Mutating a minibinder against a polysaccharide deacetylase family protein

The target, a polysaccharide deacetylase family protein from Pseudomonadota: AWGQYGPRVGVPRILKILEKYSVPATFYVPAVAALLHEDEQRRVIAEGHEIGIHGWIHELNSVLPYEAERDLMLRSAETLEKITGVRPVGL

The starting 64-residue minibinder: QNKVILTPDSPSGEVDVLIDGIPMTIVLRPPPGLAIEVDFEKGILRIAKIDKDNKLTYLDEAKL

The predicted pose of the binder on its target:
């Protein structure tokens, strides 16, 4: 039950209303959420939306050395690319 | 600010929201004739028609 609440309910709900009214959108999600909810990320791509990594660098900048921040950024892009089959925009 | 209204004329469609407690930024591009209102107090995204006088007629909504 824990870990099943994140974007599994809200993201599909938002995608549905955006599709109904033909509103293109780009979702910038934390990489951690992407790792936990890869099915939702694949759905965003499959419905013609874009996925970018947002907040990963900004949320962690103040507490991480540069090398760790760079490594997390690279892992985030690799993870999203594995899940979606496309390289994320907005990194 | 309690809410943001995005229209086809908005220079940025960027909105910072919480969806099921996860912070996200969404860039929304409503087509002509539609506006999107994000109500941060209620946590609701609304779709509306927008007329020439910038009057909104709400069509639908989804909980964030």
């Amino acid at each position: 039950a824990w870990g099943q609440y994140g974007p599994r309910v809200g993201v599909p709900r938002i995608l549905k209303i955006l599709e109904k009214y033909s509103v293109p959108a780009t979702f910038y999600v934390p990489a951690v959420a992407a790792l936990l909810h890869e099915d939702e990320q694949r759905r965003v791509i499959a419905e013609g939306h874009e996925i970018g990594i947002h907040g990963w660098i900004h949320e962690l900048n103040s507490v991480l050395p540069y090398e760790a921040e760079r490594d997390l950024m690279l892992r985030s892009a690799e993870t999203l690319e594995k899940i979606t089959g496309v390289r994320p925009v907005g990194l | 600010q309690n809410k943001v209204i995005l229209t086809p004329d908005s220079p940025s469609g960027e909105v910072d929201v919480l969806i099921d407690g996860i912070p996200m930024t969404i860039v929304l591009r409503p087509p002509p004739g539609l506006a999107i209102e994000v109500d941060f107090e209620k946590g609701i995204l609304r779709i509306a028609k927008i007329d020439k006088d910038n009057k909104l007629t709400y069509l639908d909504e989804a909980k964030l």

The site centred on a target helix bearing Ile14, Ile17, Lys20 and Tyr21, and a strand running from Ala25 to Val29. The binder's third strand paired with that target strand through backbone hydrogen bonds, while its other strands laid side chains against the helix. All structures and binding outcomes here were computed, with no experiment behind them. Each mutant was made from, and compared with, the best design so far, called the incumbent.

R29I+L34I left predicted affinity about the same. At the end of the binder's pairing strand, Ile29 kept the backbone hydrogen bond to target Pro24 and added a side-chain contact with it. Binder Ile34, however, lost the contact leucine had made with target Tyr21, so gains and losses may have cancelled. The starting design remained the incumbent.

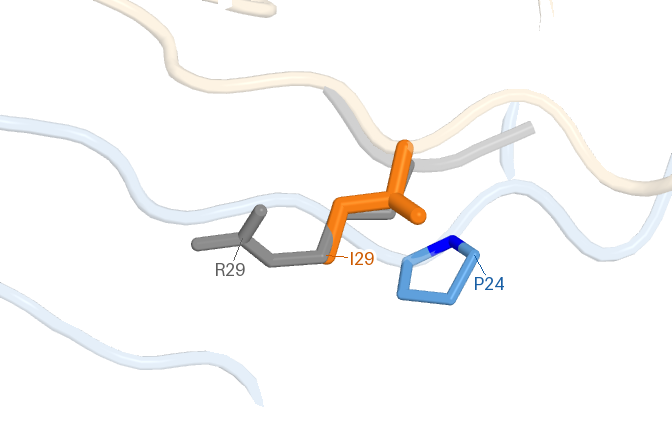
R29I is shown beside target Pro24, with the old side chain gray, the new one orange and the target's residues blue. Dashes in these pictures mark polar contacts in a single prediction; some don't hold up in repeat predictions, and the text doesn't count them.

A62V+K63A came out level in the prediction. On the binder's last strand, the larger Val62 reached target Arg13 as well as Ile17. Ala63 still hydrogen-bonded to Arg13, since that bond used the binder's backbone and needed no lysine side chain.

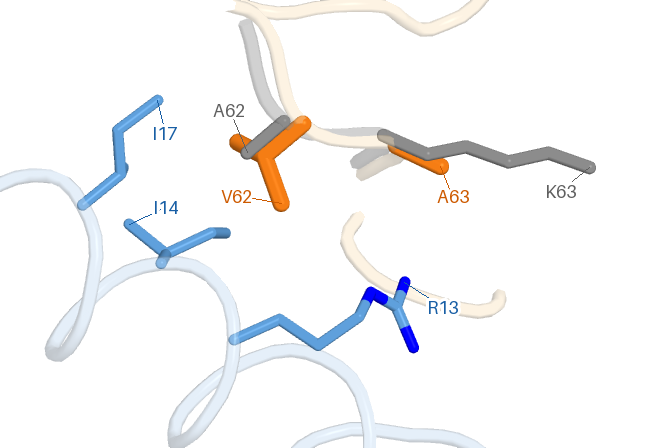
A62V+K63A is shown with target Arg13, Ile14 and Ile17.

For P23R+E61Y, the predicted effect was neutral. Binder Pro23 had only grazed target Pro30, whereas arginine formed a salt bridge with target Glu59. Binder position 61 stayed marginal to target Ile17. Exposed charge pairs compete with water, which may be why the new one brought no evident benefit.

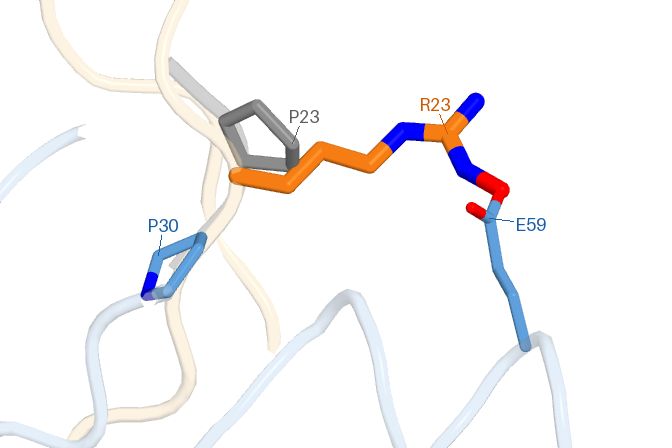
P23R is shown with target Pro30 and Glu59.

V27N+K63W+L64G was predicted to bind about as well as the incumbent. Binder Asn27 kept the strand pairing with target Thr26 but lost valine's contact with Tyr28. Binder Trp63 retained the backbone bond to target Arg13, while the terminal Gly64 lost its own and scarcely reached Ile14. Those lost contacts seemed dispensable.

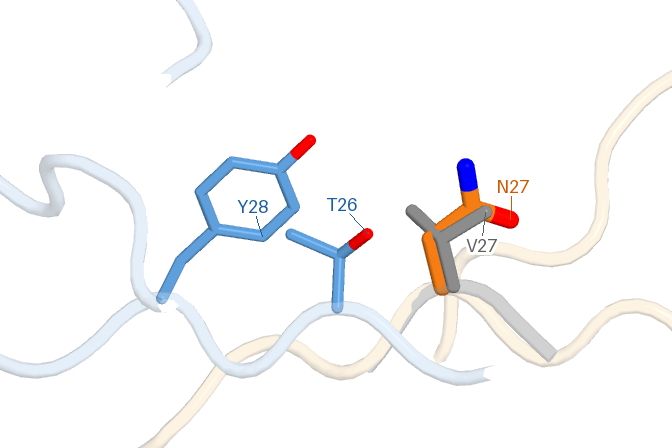
V27N is shown with target Thr26 and Tyr28.

L28E+P30D+I47Q was predicted to weaken binding, and it gave no reliable bound structure. Binder Leu28 had rested against target Leu18, and binder Ile47 against target Ile17 and Tyr21; binder Pro30 had only brushed target Val23. Placing charged or polar groups on this greasy surface probably cost hydration without repaying it, though no single mutation could be blamed.

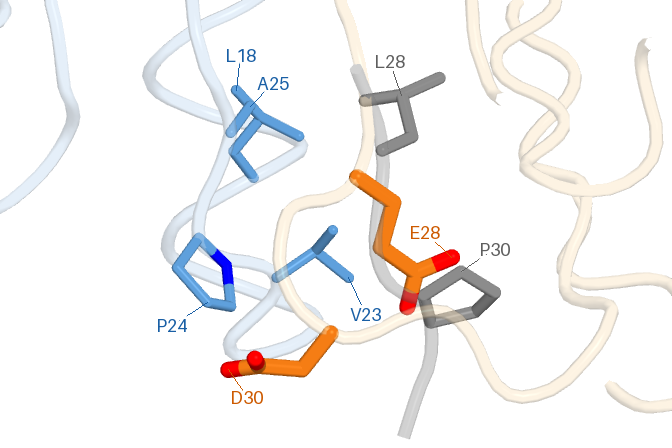
L28E+P30D is shown with target Leu18, Val23, Pro24 and Ala25.

I26V+R29Q+I47A made little difference to predicted affinity, although its placement on the target was uncertain. It shortened two hydrophobic binder side chains, Ile26 against target Phe27 and Ile47 against the helix, and swapped the arginine near target Pro24 for glutamine. What contacts survived could not be said.

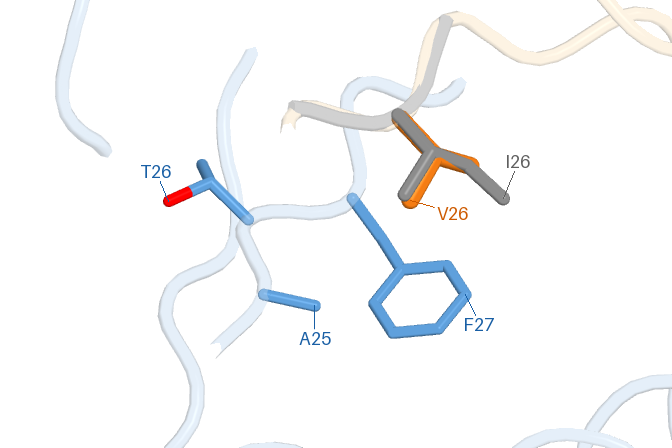
I26V is shown with target Ala25, Thr26 and Phe27.

D20E+I47D+L59A finished roughly even in the prediction. The binder shifted, and its Glu20 lost the loop's hydrogen bond to target Gly10. Binder Asp47 touched target Tyr21 but no longer Ile17, and binder Ala59 lost Tyr21. New contacts with target Ala33 and His58 may have compensated. Even a charge at binder position 47 was thus tolerated in this combination.

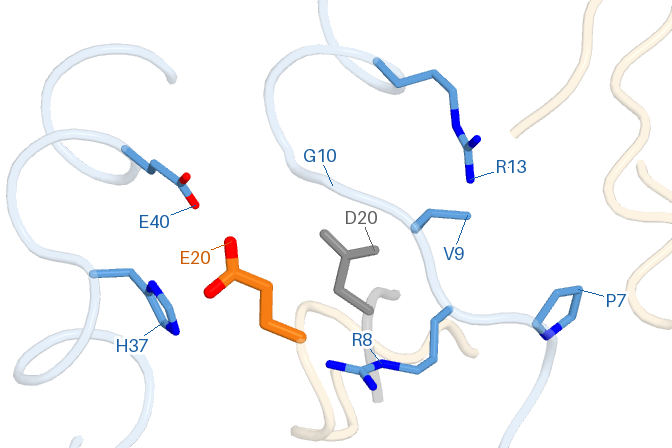
D20E is shown with nearby target residues, including Arg8, Val9, Gly10 and His37.

With K42E+D60E, predicted affinity held steady. Binder position 42, in a loop, made no lasting target contact with either charge. Binder Glu60 did everything aspartate had done, lying against target Ile17 and Tyr21, forming a salt bridge with Lys20 and hydrogen-bonding to Tyr21. Either acid suited this spot.

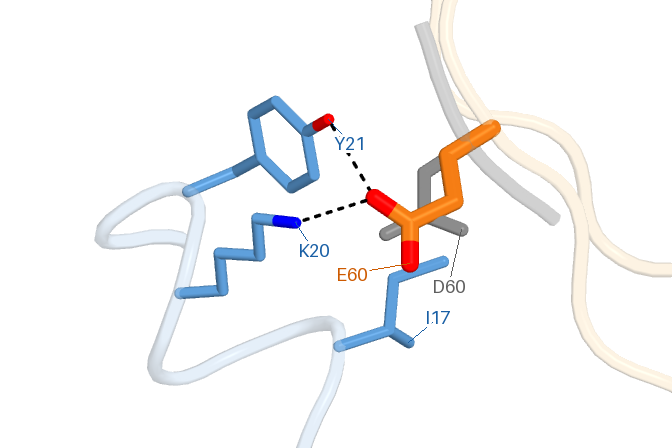
D60E is shown with target Ile17, Lys20 and Tyr21.

D20T+L28E came out behind in the prediction, with no dependable binding geometry. It replaced the binder aspartate that bonded to target Gly10 and again put a charge where leucine had met target Leu18. Both mutants carrying L28E had fallen behind, making it the likelier cause, though it was never tried alone.

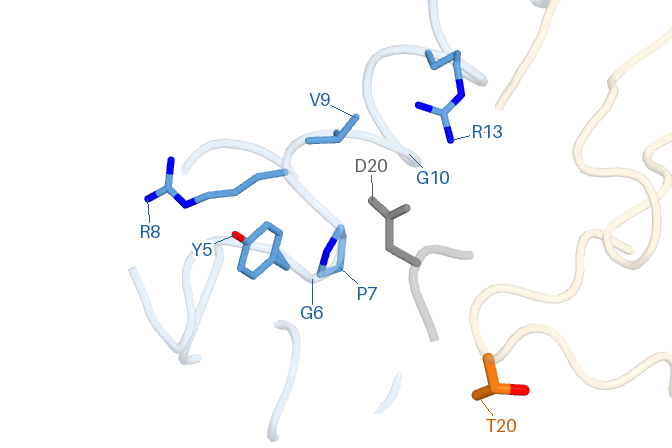
D20T, laid onto the earlier design's pose, is shown with target residues Tyr5 through Gly10 and Arg13.

Predicted affinity decreased with I19V+I26D+P30Y, and the binder could not be placed with confidence. Valine trimmed a binder side chain that had met target Gly10 and Val11, and tyrosine added bulk near target Val23. The harshest change was probably I26D, which put a carboxylate where a hydrocarbon had lain against target Phe27.

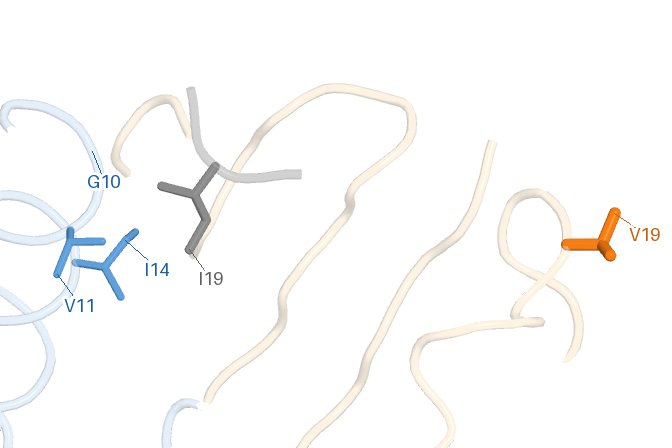
I19V, laid onto the earlier design's pose, is shown with target Gly10, Val11 and Ile14.

D20S+R29Q+E61D was predicted neither to strengthen nor to weaken binding. Binder Ser20 hydrogen-bonded to the backbone of target Gly6 and Gly10, so a small hydroxyl could stand in for the acid. Binder Gln29 kept the backbone bond to target Pro24 and also leaned on it, while binder Asp61 remained peripheral.

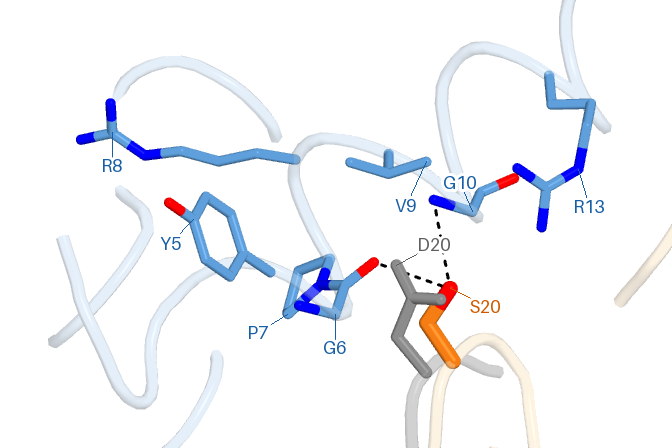
D20S is shown with nearby target residues, including Gly6 and Gly10.

V27P+D60E+A62V was predicted to bind worse and yielded no trustworthy complex. D60E and A62V, both facing the target helix, had each appeared in a neutral mutant, which pointed to V27P. Binder Val27 had paired with target Thr26 through its backbone; proline lacks the amide hydrogen and distorts strands, so it probably disrupted that pairing.

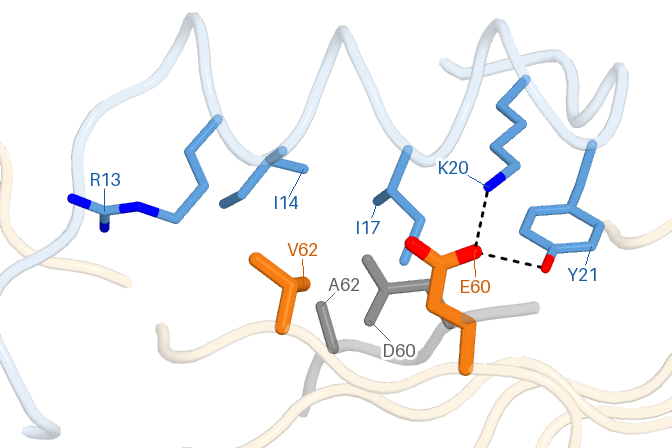
D60E+A62V is shown with target Arg13, Ile14, Ile17, Lys20 and Tyr21.

V27A+L28F was predicted to bind better and became the incumbent. Binder Ala27 preserved the backbone bond to target Thr26 while giving up contact with Tyr28. Binder Phe28 met target Leu18, as leucine had. The broader ring may have filled this hydrophobic patch more fully, but no new partner explained the gain, and the two mutations were not separated.

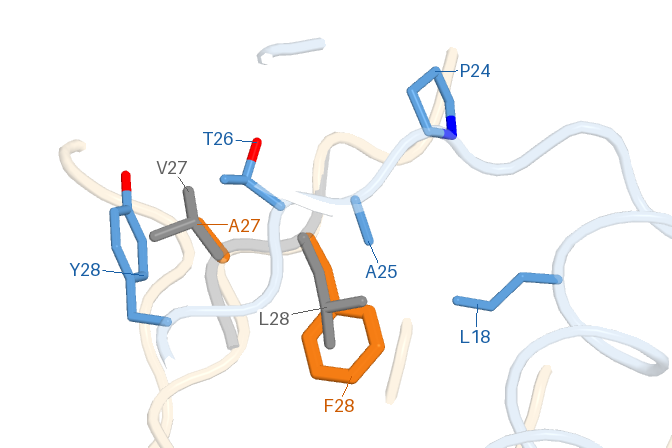
V27A+L28F, with the old binder laid onto the new pose, is shown with target Leu18, Pro24, Ala25, Thr26 and Tyr28.

Predicted affinity increased greatly with I19V+I44V+L64Q, which took over as incumbent. The binder settled into a different position. Its Val19 touched target Gly10 and Val11, where the incumbent's isoleucine had reached only Gly10. Binder Val44 grazed target Pro7, and binder Gln64 traded target Arg13 and Ile14 for Arg8. Binder Asp20 lost its bonds to the target backbone. Slightly smaller side chains may have allowed a better fit, but the contacts did not account for so large a gain. I19V's earlier setback now seemed more likely due to its companions.

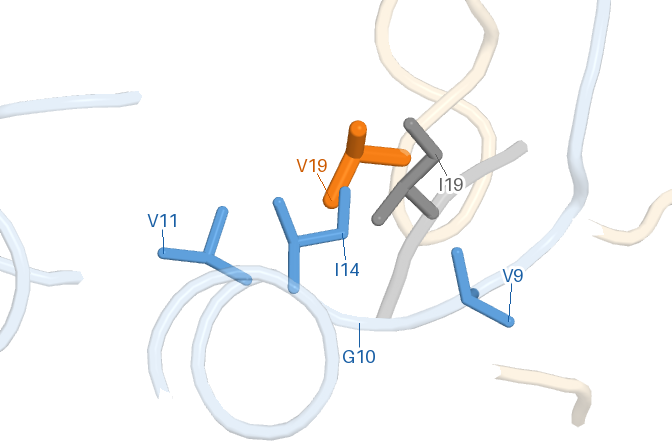
I19V is shown with target Val9, Gly10, Val11 and Ile14.

V17K+L18Y fell far behind in the prediction, leaving no credible bound arrangement. On the incumbent's second strand, Val17 had contacted target Pro7 and Leu18 had contacted target Tyr5. A long, charged lysine and a bulkier tyrosine may have fitted poorly against this stretch of the target, or disturbed the binder's own sheet.

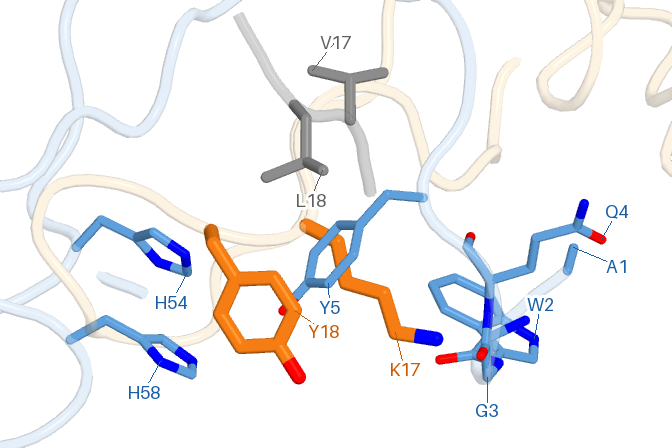
V17K+L18Y, laid onto the earlier design's pose, is shown with target residues Ala1 through Tyr5, His54 and His58.

The predicted effect of A27L+R29A+F40P was positive, and this mutant became the incumbent. Binder Leu27 and Ala29 kept their backbone bonds to target Thr26 and Pro24. Yet much was surrendered: binder Arg29 had touched target Pro24 and Ala25, hydrogen-bonded to Thr26 and formed a salt bridge with Glu50, and binder Phe40 had lain against target Gln4, Tyr5 and Gly6. As the binder shifted, its Val19 reached target Ile14 and its Asp20 formed a salt bridge with target Arg8. That reseating may have outweighed the losses.

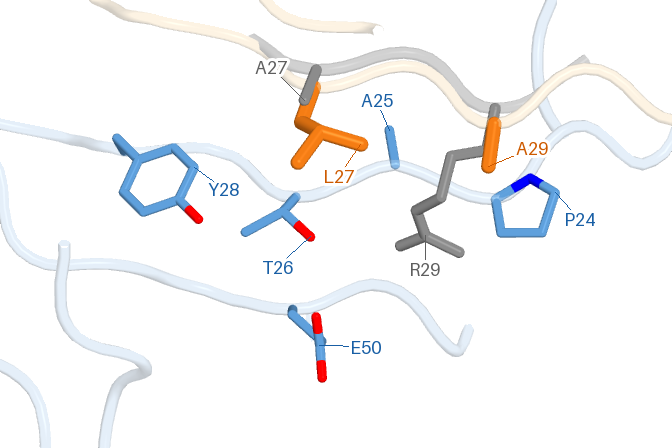
A27L+R29A is shown with target Pro24, Ala25, Thr26, Tyr28 and Glu50.

V19S+I26W+L59V was predicted to weaken binding severely, and its bound structure was unreliable. Serine put a hydroxyl where binder Val19 had nestled against target Gly10, Val11 and Ile14. Tryptophan probably crowded the space binder Ile26 had occupied beside target Phe27, and valine shortened the binder's reach toward target Tyr21. Any of these could have contributed.

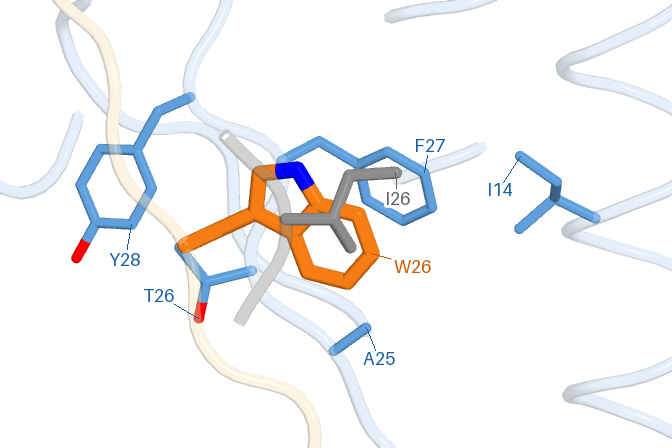
I26W, laid onto the earlier design's pose, is shown with target Ile14 and Ala25 through Tyr28.

I22M+L27F was predicted to bind far worse. Binder Met22 kept target Ala33 but exchanged Arg8 for Val32, and binder Phe27 added a contact with target Tyr28. The binder moved and picked up hydrogen bonds to target His37 and His54, but its Val19 lost target Gly10 and Ile14, and its Asp20 no longer rested on target Arg8. The new side chains may have pulled it away from the start of the helix, at a cost the added contacts did not cover.

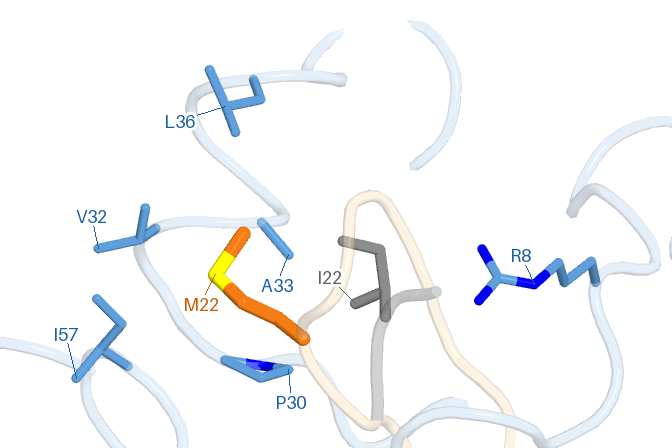
I22M is shown with nearby target residues, including Arg8, Val32 and Ala33.

The best design was therefore the incumbent established by A27L+R29A+F40P. Relative to the start it carried I19V+V27L+L28F+R29A+F40P+I44V+L64Q, and it was predicted to bind far better, with a confidently modelled interface.

Its sequence: QNKVILTPDSPSGEVDVLVDGIPMTILFAPPPGLAIEVDPEKGVLRIAKIDKDNKLTYLDEAKQ

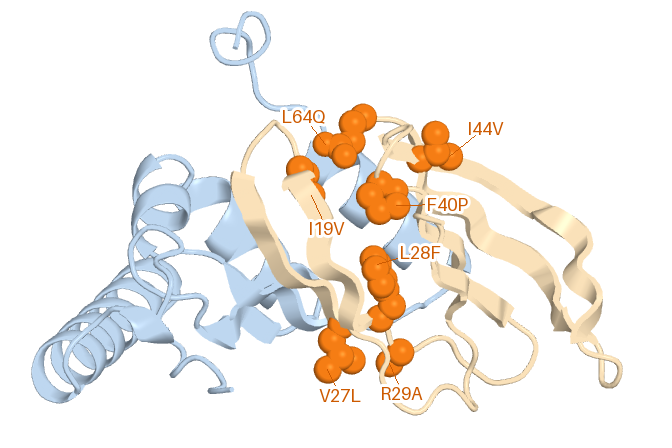
The whole final complex is shown with the target pale blue, the binder pale orange and the side chains that differ from the start as orange spheres.

For this target, the predictions favored an unbroken strand pairing, with binder positions 25, 27 and 29 bonding through their backbones to target Tyr28, Thr26 and Pro24. Side chains at 27 and 29 could vary, and the best design used leucine and alanine. The predictions also favored hydrophobic residues of fitting size: valine at binder 19 against target Gly10, Val11 and Ile14, isoleucine at 26 against target Phe27, and phenylalanine at 28 against target Leu18. Around these, binder Asp20 paired with target Arg8, binder Ile22 met target Arg8 and Ala33, and an acid at binder 60 engaged target Lys20 and Tyr21. Binder positions 47 and 59 covered target Tyr21 but tolerated substitution in some combinations.

The predictions disfavored mutants with a charge at binder 26 or 28, proline at 27, serine at 19 with tryptophan at 26, lysine at 17 with tyrosine at 18, or methionine at 22 with phenylalanine at 27. Since mutations always came in groups, these were warnings about combinations. Overall, an intact strand pairing and a close fit at the start of the helix appeared to matter more than extra contacts at the rim.